Researcher: The target is a DUF2218 domain-containing protein from Rhodobacterales: MPLIKGYYATENASKYMQQLCKHFGHKIEVSCDTENGWAAFEMGTAHMTATDTGLSLTCEVQDPAAIPAVHNVIDRHLETFAFRETVKTMEWTLE

The starting antibody Fv, numbered sequentially along each chain, is: VH: QVQLVQSGAEVKKPGASVKVSCKAFGYTSTKDDIHWVRQAPGQGLEWVGWIDIYDDYTNYAQKFQGRVTMTRDTSISTAYMELSRLRSDDTAVYYCARVSFKRQVMDIWGQGTMVTVSS VL: DIQMTQSPSSVSASVGDRVTIACRASESIYYFLNWYQQRPGKAPQLLIYAASYLQSGVPSRFSGSGSGTDFTLTINSLQPEDFATYYCQQNRGASPTFGGGTKLEIK

Backbone model:
């Protein structure tokens, strides 16, 4: 089963993670505190961890055709929240 | 099934504004987003921006920053795109397209709205 | 932004022919690429998503391939309804971009 990993280097990781969870909580089941969160997307649950240096995301996605949707939905919203940052999208890897 | 119906053609002078509507029929979902794409006569497709229907977050292509505003009225299942300070090279067909939350692809398109900017 | 380059800009072909259309991204987009068909005077319609997956209702004579920066749309045994303009679109980042299009004309 493909595993997506994303990383976003920022001092504001906890803030952005909480914004992502708050936003998605109107659409899907989420849970979030200042250090950890998850969002239950239909294609796979995204798990997030925030530290002082960055935001890490992992998501197991059964359907390879749905992997682009995970990248797109996260990056599109992160770009909106992180409008003051120079780099506004995650660095993604697929394992 | 889902159908997007856009407002009718517009003729505008340079410097004016235009507001195009996009109404959803047969299926309404606050999970889905509306993207706007334009096409100048004889030219290709150009992405303008996107609006999240539920909480109206928006993101616009750099080229349109400061001139475009996307809004919605969920009570009538309608999204809007307003483009201000029009110039002749804004003449195009403007499409709305539904992006489903699950698939994140533009799988349903409106019929298009021709906007003509001429002096 | 990720630039998408399509080639050729136009192609003339006959019913029954096999046609290949190329799309190149300015940086790797993995397989996050969509193809659209646009008939004259009509809105675009999704053909292929994630480089190679056919949208529901699309005939099997259409196929997509590629990953990274180089992608191909192939139409086997052209039919009269296939004469249209075809666009690729990257779906990697937050801001989608389209190729310039390839117009497929009847010879």
């Amino acid at each position: 089963m493909p595993l997506i990993k994303g990383y976003y280097a920022t001092e504001n990781a906890s803030k952005y993670m909480q914004q992502l969870c708050k936003h998605f909580g109107h659409k899907i089941e989420v849970s979030c505190d200042t250090e950890n969160g998850w969002a239950a997307f239909e294609m796979g649950t995204a798990h997030m961890t925030a530290t002082d240096t960055g935001l890490s995301l992992t998501c197991e996605v059964q359907d390879p055709a749905a992997i682009p949707a995970v990248h797109n939905v996260i990056d599109r919203h992160l770009e909106t929240f992180a409008f003051r940052e120079t780099v506004k999208t995650m660095e993604w890897t697929l394992e | 099934q889902v159908q997007l119906v856009q407002s009718g053609a517009e003729v505008k002078k340079p410097g004016a504004s235009v507001k195009v509507s996009c109404k959803a029929f047969g299926y309404t979902s606050t999970k889905d987003d509306i993207h706007w794409v334009r096409q100048a006569p004889g030219q290709g497709l150009e992405w303008v921006g996107w609006i999240d229907i539920y909480d109206d977050y928006t993101n616009y292509a750099q080229k349109f920053q400061g001139r475009v505003t996307m809004t919605r009225d969920t009570s009538i299942s309608t999204a809007y795109m307003e483009l201000s300070r029009l110039r002749s090279d804004d003449t195009a067909v403007y499409y709305c397209a539904r992006v489903s939350f699950k698939r994140q692809v533009m799988d349903i398109w409106g019929q298009g709205t021709m906007v003509t900017v001429s002096s | 932004d990720i630039q998408m380059t399509q080639s050729p800009s136009s192609v003339s072909a006959s019913v029954g022919d096999r046609v290949t259309i190329a799309c190149r991204a300015s940086e790797s987009i993995y397989y996050f690429l969509n193809w659209y068909q646009q008939r004259p005077g009509k809105a675009p319609q999704l053909l292929i998503y994630a480089a190679s997956y056919l949208q529901s209702g699309v005939p099997s004579r259409f196929s997509g391939s590629g990953s990274g920066t180089d992608f191909t749309l192939t139409i086997n045994s052209l039919q009269p309804e296939d004469f249209a303009t075809y666009y690729c679109q990257q779906n990697r980042g937050a801001s989608p971009t389209f190729g310039g299009g390839t117009k497929l004309e009847i010879k």

Modeller: All the structures and effects on binding here are computed predictions, not measurements.

Researcher: Is binding to the target diminished in the VH p.Asp52Glu variant?

Modeller: No, it is predicted to be about the same. VH Asp52 already hydrogen-bonds to target His23 and His77 and forms a salt bridge with Lys27. The longer glutamate keeps those bonds and also reaches target Arg76, but neighbouring contacts go, including the bond from VH Asp55 to target His23. Gains and losses may cancel. The starting design remains the incumbent.

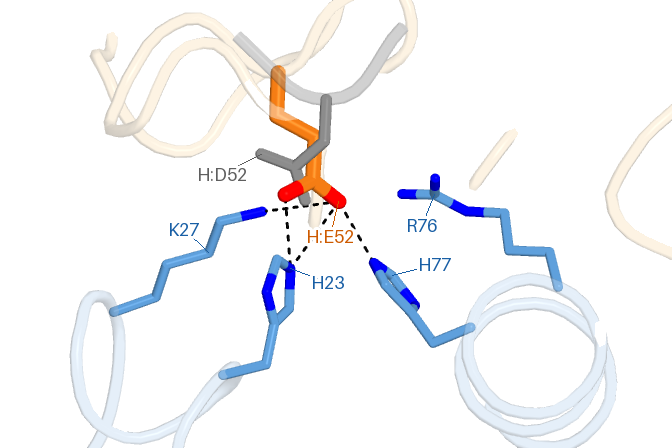
VH p.Asp52Glu beside target His23, Lys27, Arg76 and His77, with the old side chain gray, the new one orange and target residues blue. These views use one predicted model apiece and draw its polar contacts as dashes; the text goes by what most predictions agree on, which may be fewer bonds.

Researcher: Does VL p.Ala94Lys push affinity up or down, in your opinion?

Modeller: Far down, by prediction, so it is dropped. VL Ala94 rests against target Asp75, Arg76 and Glu79. Lysine might seem suited to the two acids, but the variant cannot be placed on the target with confidence. Its length, or its charge so near the arginine, may be the trouble.

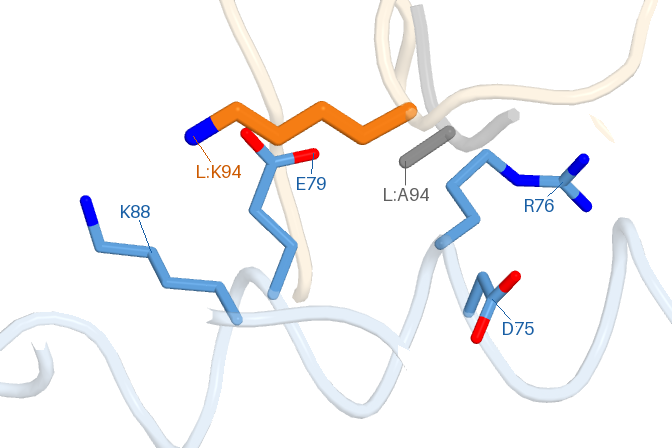
VL p.Ala94Lys laid onto the earlier design's pose, with target Asp75, Arg76, Glu79 and Lys88.

Researcher: Could you help me understand how VL p.Ala50Arg affects recognition of the target?

Modeller: Predicted recognition suffers badly, and alanine stays. VL Ala50, in CDR-L2, meets target Ala65, one small side chain against another. No reliable arrangement emerges with arginine, so I can only infer that a long, charged group fits poorly there.

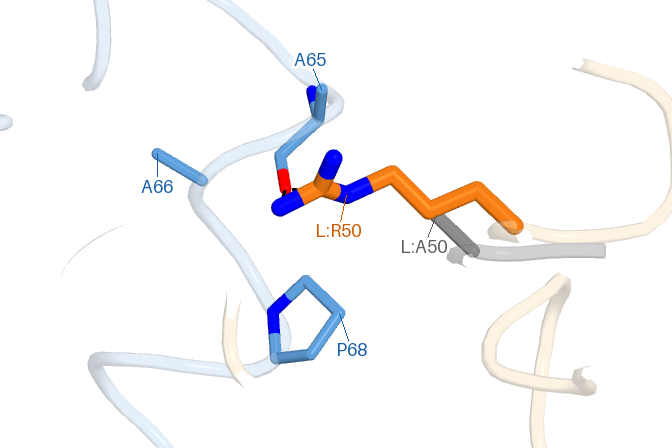
VL p.Ala50Arg with target Ala65, Ala66 and Pro68.

Researcher: What does VH p.Lys31Asn + VH p.Tyr57Gly do to the strength of the complex?

Modeller: It is expected to weaken it greatly, so neither is kept. VH Lys31 packs against and hydrogen-bonds with target Lys27, while VH Tyr57 lies against target His23, Thr80 and Phe81. The new contacts are too uncertain to describe. Glycine removes a broad ring and could loosen CDR-H2, but I cannot separate its effect from the asparagine's.

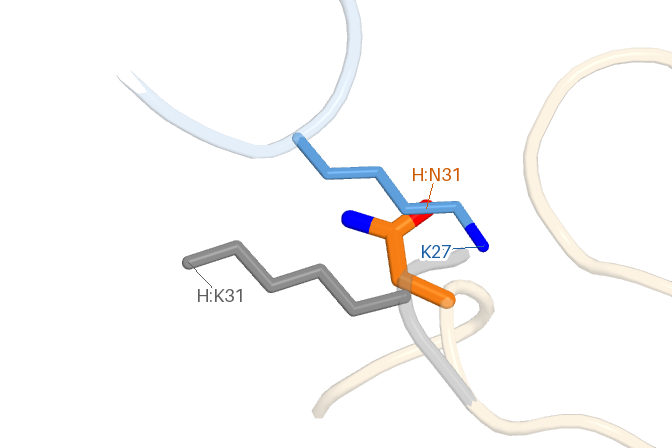
VH p.Lys31Asn laid onto the earlier design's pose, beside target Lys27.

Researcher: Tighter or looser binding after VH p.Trp50Glu + VH p.Gln104Val + VL p.Ala50Tyr?

Modeller: Much looser, as modelled, and the incumbent stands. VH Trp50 covers target Arg76 and His77. VH Gln104 lies along target Ala69, Asn72 and Val73 and hydrogen-bonds to Arg76. The variant removes an aromatic surface and a hydrogen-bonding amide while adding bulk opposite target Ala65. With no dependable structure, any of the three could be responsible.

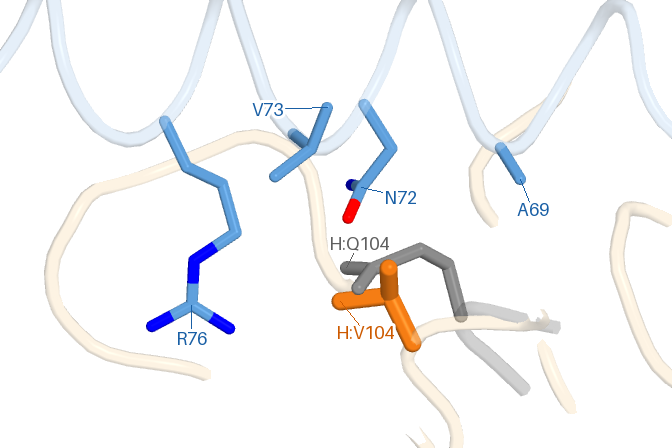
VH p.Gln104Val with target Ala69, Asn72, Val73 and Arg76.

Researcher: Is binding diminished with VH p.Tyr54Lys + VL p.Tyr31Ser?

Modeller: No, predicted binding is about level, and the incumbent stays. VH Lys54 loses the tyrosine's hydrogen bond to target His26 but packs against His26 and Lys27. VL Tyr31 touches target Pro64, Ile67 and Pro68 and bonds to the Pro64 backbone, whereas serine only grazes Pro68. Neither ring seems essential, though a new backbone bond from VL Ala94 to target Glu79 may compensate.

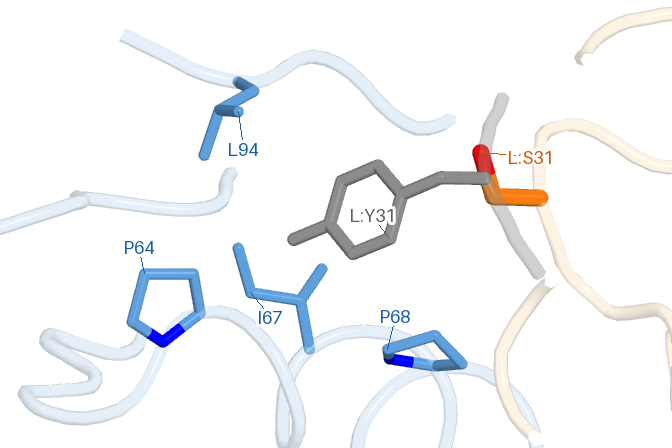
VL p.Tyr31Ser with target Pro64, Ile67 and Pro68.

Researcher: Would you say VH p.Tyr54Lys alone moves affinity up or down?

Modeller: Neither direction, the prediction suggests, so it is not carried forward. Again the hydrogen bond to target His26 goes and the packing remains. Lysine's long hydrocarbon stem can apparently stand in for the ring, and the hydroxyl seems to contribute little.

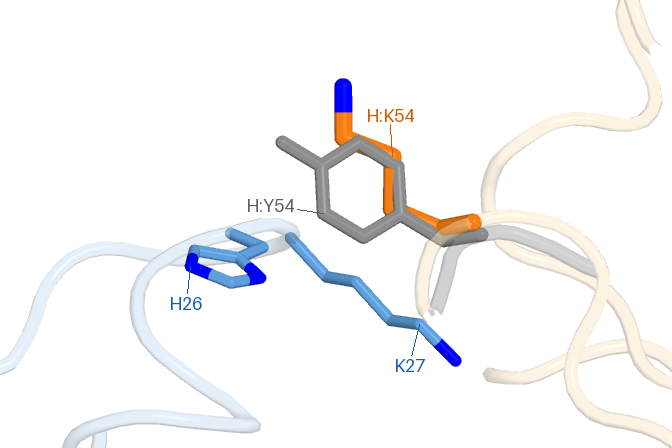
VH p.Tyr54Lys with target His26 and Lys27.

Researcher: I wonder how VL p.Ala94Ser affects recognition.

Modeller: Modelled recognition looks essentially the same, and alanine is retained. Serine still rests against target Arg76, loses the packing with Asp75 and hydrogen-bonds to Glu79. Unlike lysine, it is small and uncharged, which may be why this spot in CDR-L3 accepts it.

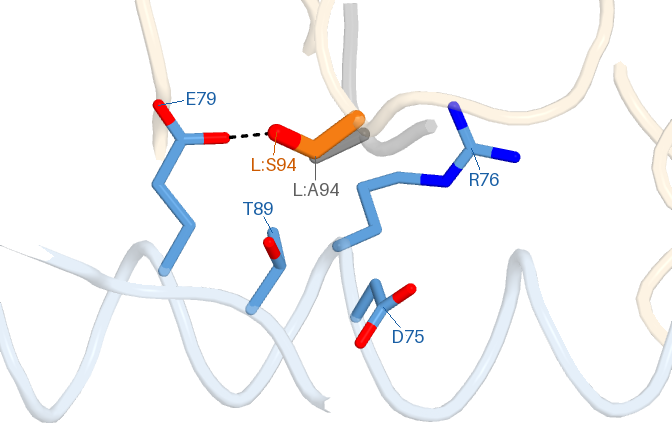
VL p.Ala94Ser with target Asp75, Arg76 and Glu79.

Researcher: What happens to the strength of the complex with VH p.Lys31Asp + VL p.Tyr31Lys + VL p.Phe32Leu?

Modeller: It is predicted to strengthen, and this variant becomes the incumbent. VH Asp31 forms a salt bridge with target Lys27, replacing like charges with opposite ones. VL Lys31 only brushes target Pro68, and VL Leu32 keeps the phenylalanine's contacts with target Pro68 and His71 while trading Ile67 for Asn72. VL Arg92 also gains a hydrogen bond to target Thr89. The charge reversal is an appealing explanation, but it is not isolated from the other substitutions.

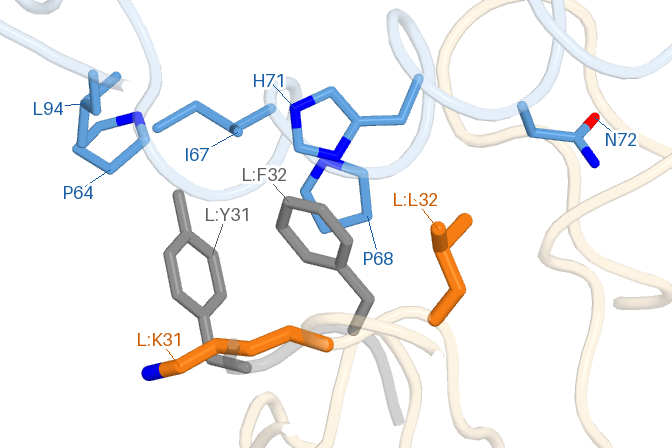
VL p.Tyr31Lys + VL p.Phe32Leu with target Pro64, Ile67, Pro68, His71 and Asn72.

Researcher: Tighter or looser after VL p.Lys31Tyr + VL p.Ser95Pro?

Modeller: Far looser by prediction, so both are discarded. VL Lys31 hardly meets the target, VL Ser95 has no consistent contact, and the variant has no trustworthy placement, so contacts do not explain this. Since the starting design tolerates VL Tyr31, I suspect proline distorts CDR-L3, though the pair cannot prove it.

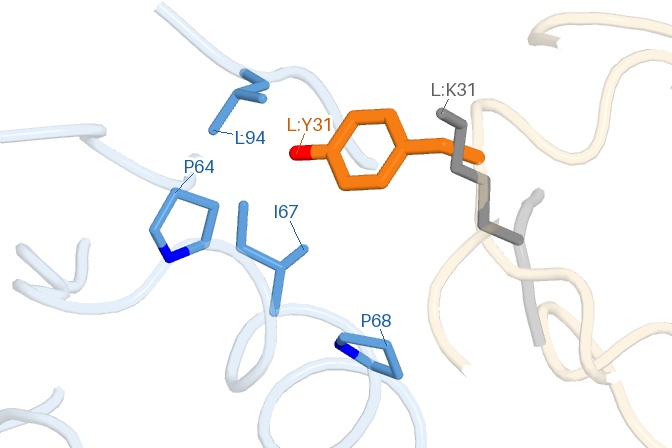
VL p.Lys31Tyr with target Pro64, Ile67 and Pro68.

Researcher: Does VL p.Ala94Asp diminish binding?

Modeller: Yes, computed binding is greatly diminished, and the incumbent holds. VL Ala94 sits against target Arg76 and Glu79, with its backbone bonded to Glu79. Aspartate leaves the docking unresolved. Repulsion from that glutamate is plausible, but lysine fares badly too, while serine is tolerated. The inference that fits all three is a need for something small and neutral.

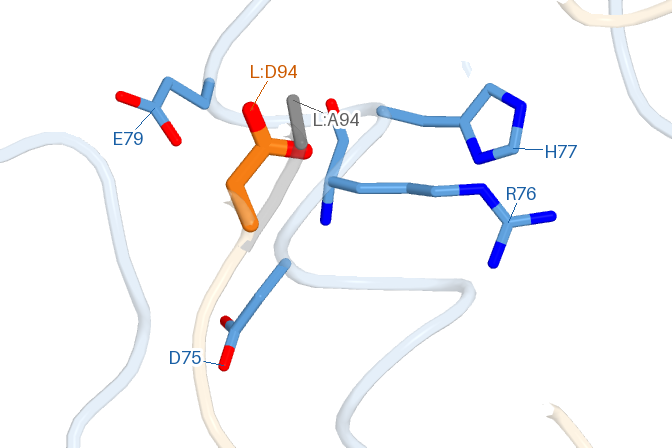
VL p.Ala94Asp with target Asp75, Arg76, His77 and Glu79.

Researcher: In your view, does VH p.Asp55Tyr + VL p.Leu32Asn send affinity up or down?

Modeller: Up, as predicted, making this the new incumbent. VH Asp55 bonds to target His23 and touches His26; tyrosine packs against both histidines and hydrogen-bonds to the target backbone at Lys22 and His23. VL Asn32 gives up leucine's packing with target His71 and Asn72, but stays against Pro68 and bonds to its backbone. Meanwhile VL Tyr30 shifts from target Trp92 to Ile67 and Pro68. Both new side chains can donate hydrogen bonds to exposed backbone, and either or both could account for the gain.

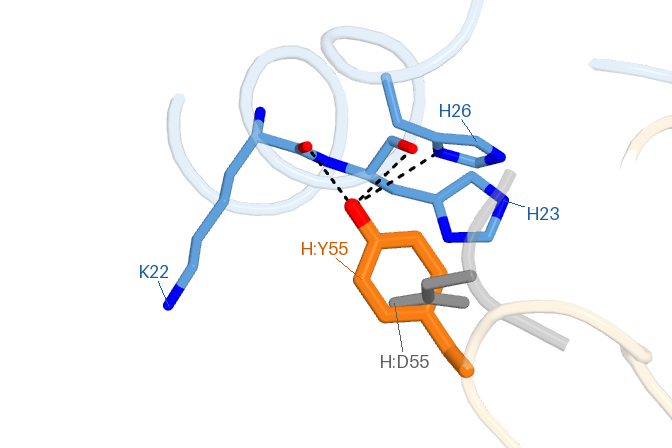
VH p.Asp55Tyr with target Lys22, His23 and His26.

Researcher: How should I understand the effect of VL p.Tyr53Trp on recognition?

Modeller: Predicted recognition is essentially unchanged, so tyrosine stays. Either ring leans on target Ala65, which probably offers little extra surface to a larger one. Nearby contacts are exchanged: VL Tyr30 returns to target Trp92, and VL Asn32 bonds to target His71 instead of Pro68.

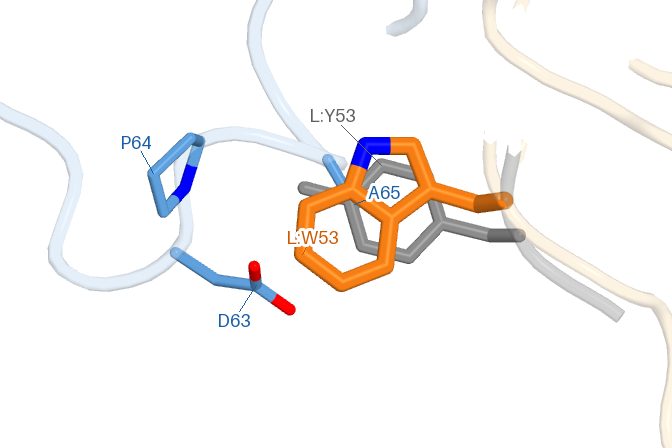
VL p.Tyr53Trp with target Asp63, Pro64 and Ala65.

Researcher: What does VH p.Asp33Tyr do to the strength of the complex?

Modeller: Nothing notable in the prediction, and it is not adopted. In the incumbent, this CDR-H1 aspartate forms a salt bridge with target Arg76. Tyrosine instead packs against target Arg76 and His77 and hydrogen-bonds to Lys27 and His77. It looks like an even trade of charge pairing for surface contact, although some VL contacts also slip.

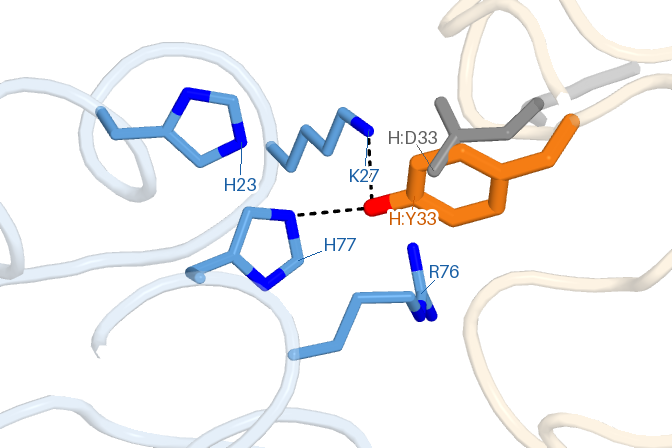
VH p.Asp33Tyr with target His23, Lys27, Arg76 and His77.

Researcher: Is binding tighter or looser with VH p.Tyr55Asp + VL p.Ala94Ser?

Modeller: Neither, really, as modelled, so the incumbent continues. VH Asp55 still touches target His26 but loses the tyrosine's backbone bonds and His23 packing. VL Ser94 adds a side-chain hydrogen bond to target Glu79, and VH Asp31 regains its salt bridge with target Lys27. Either such gains offset the loss, or VH Tyr55 matters less than its contacts suggest.

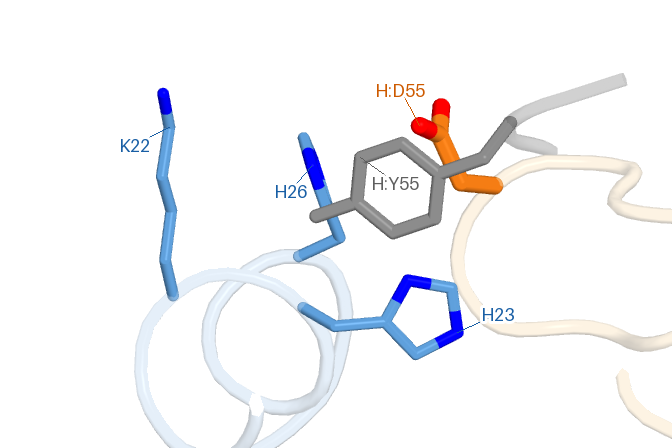
VH p.Tyr55Asp with target Lys22, His23 and His26.

Researcher: Is binding diminished when VH p.Asp52Glu is made in this incumbent?

Modeller: No, it is predicted to be enhanced, and the variant takes over as incumbent. Here VH Asp52 bonds only to target His23. Glutamate, one carbon longer, keeps that bond, adds one to target His77 and forms a salt bridge with Lys27. In the starting design aspartate already reaches all three, which may explain why the same substitution makes no difference there. Its value seems to depend on the surrounding design.

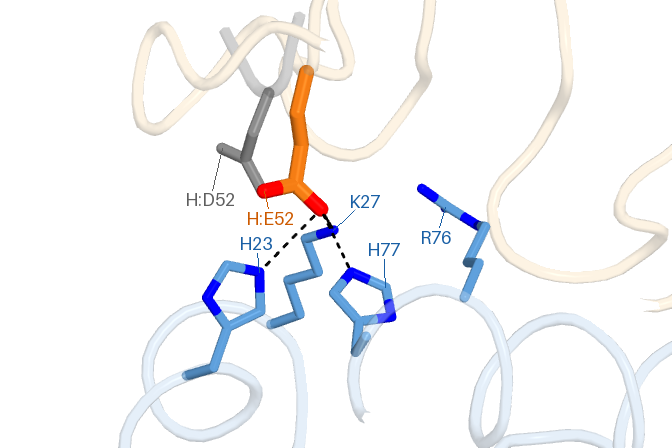
VH p.Asp52Glu with target His23, Lys27, Arg76 and His77.

Researcher: Which way do you think VH p.Tyr54Phe + VH p.Tyr55Phe pushes affinity?

Modeller: Neither way, it seems from the prediction, and both tyrosines stay. VH Phe54 still lies against target His26, and VH Phe55 against target His23 and His26. The hydrogen bonds from VH Tyr55 to those two residues vanish with its hydroxyl, suggesting that whatever these positions contribute comes mainly from packing.

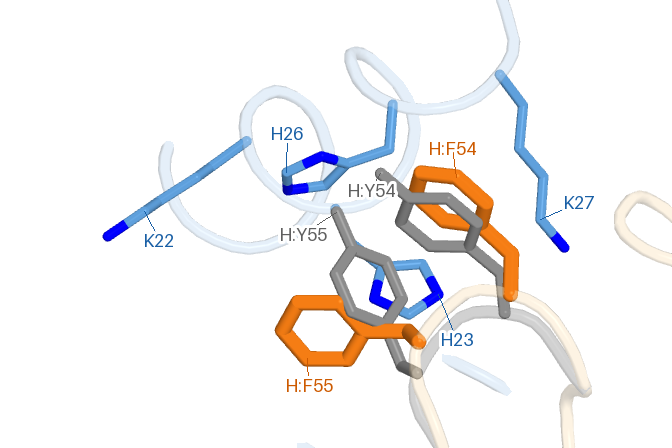
VH p.Tyr54Phe + VH p.Tyr55Phe with target Lys22, His23, His26 and Lys27.

Researcher: Can you explain what VL p.Gly93Ala means for recognition?

Modeller: Predicted recognition suffers, so glycine is kept. The backbone of VL Gly93 hydrogen-bonds to target Asn72, which alanine scarcely reaches. The neighbouring backbone bond from VL Ala94 to target Glu79 goes as well. Even a methyl group may crowd this stretch of CDR-L3 or disfavor a shape that glycine adopts easily.

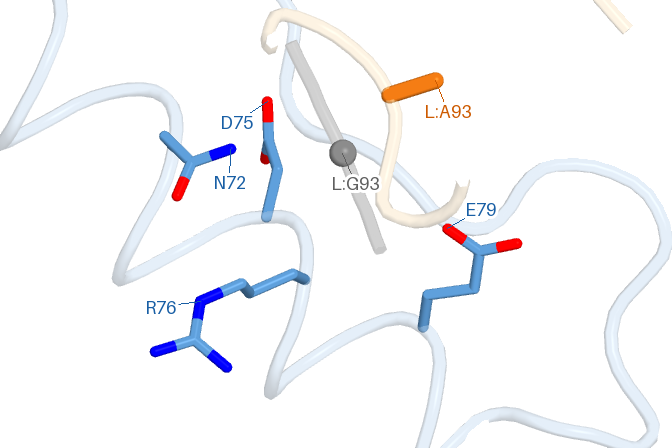
VL p.Gly93Ala with target Asn72, Asp75, Arg76 and Glu79.

Researcher: Which design is best overall?

Modeller: The one carrying VH p.Lys31Asp + VH p.Asp52Glu + VH p.Asp55Tyr + VL p.Tyr31Lys + VL p.Phe32Asn. It is predicted to bind far better than the starting design, with a confidently modelled interface.

Its sequence is: VH: QVQLVQSGAEVKKPGASVKVSCKAFGYTSTDDDIHWVRQAPGQGLEWVGWIEIYYDYTNYAQKFQGRVTMTRDTSISTAYMELSRLRSDDTAVYYCARVSFKRQVMDIWGQGTMVTVSS VL: DIQMTQSPSSVSASVGDRVTIACRASESIYKNLNWYQQRPGKAPQLLIYAASYLQSGVPSRFSGSGSGTDFTLTINSLQPEDFATYYCQQNRGASPTFGGGTKLEIK

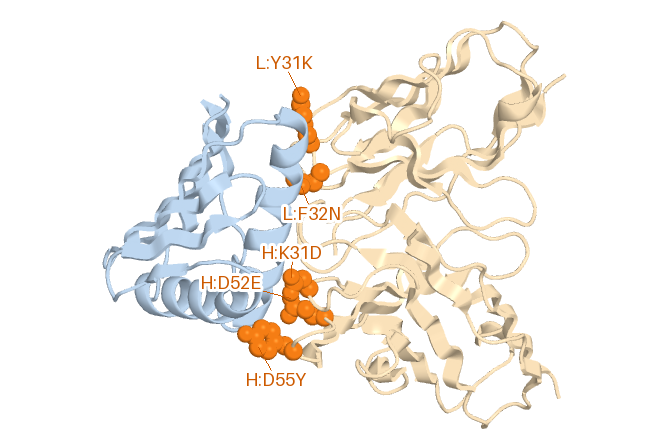
The whole final complex, with the target pale blue, the binder pale orange and side chains that differ from the start as orange spheres.

Researcher: What does this target want from a binder?

Modeller: The predictions favor acidic VH side chains facing the target's basic residues and histidines. VH Glu52 links target His23, Lys27 and His77, VH Asp31 lies against target Lys27, and VH Asp33 pairs with target Arg76, though tyrosine serves about as well there. Around them, VH Tyr54, Tyr55 and Tyr57 cover target His23 and His26, with the first two positions tolerating other side chains.

In CDR-H3, VH Phe101 sits against target Phe24, Phe41 and Val73, VH Lys102 pairs with target Glu42, and VH Gln104 bonds to target Arg76. That suggests keeping an aromatic, a positive charge and an amide, though no variant tests these individually.

In VL, the predictions favor a close fit to the target helix: glycine at 93, alanine or serine at 94, and alanine at 50. VL Asn32 offers a polar partner to target His71, while VL 31 need not make much contact. They argue against either charge at VL 94, arginine at VL 50 and even a methyl at VL 93. Proline at VL 95 and stripping VH Trp50, Tyr57 or Gln104 also warrant caution, although those substitutions appear only in combinations.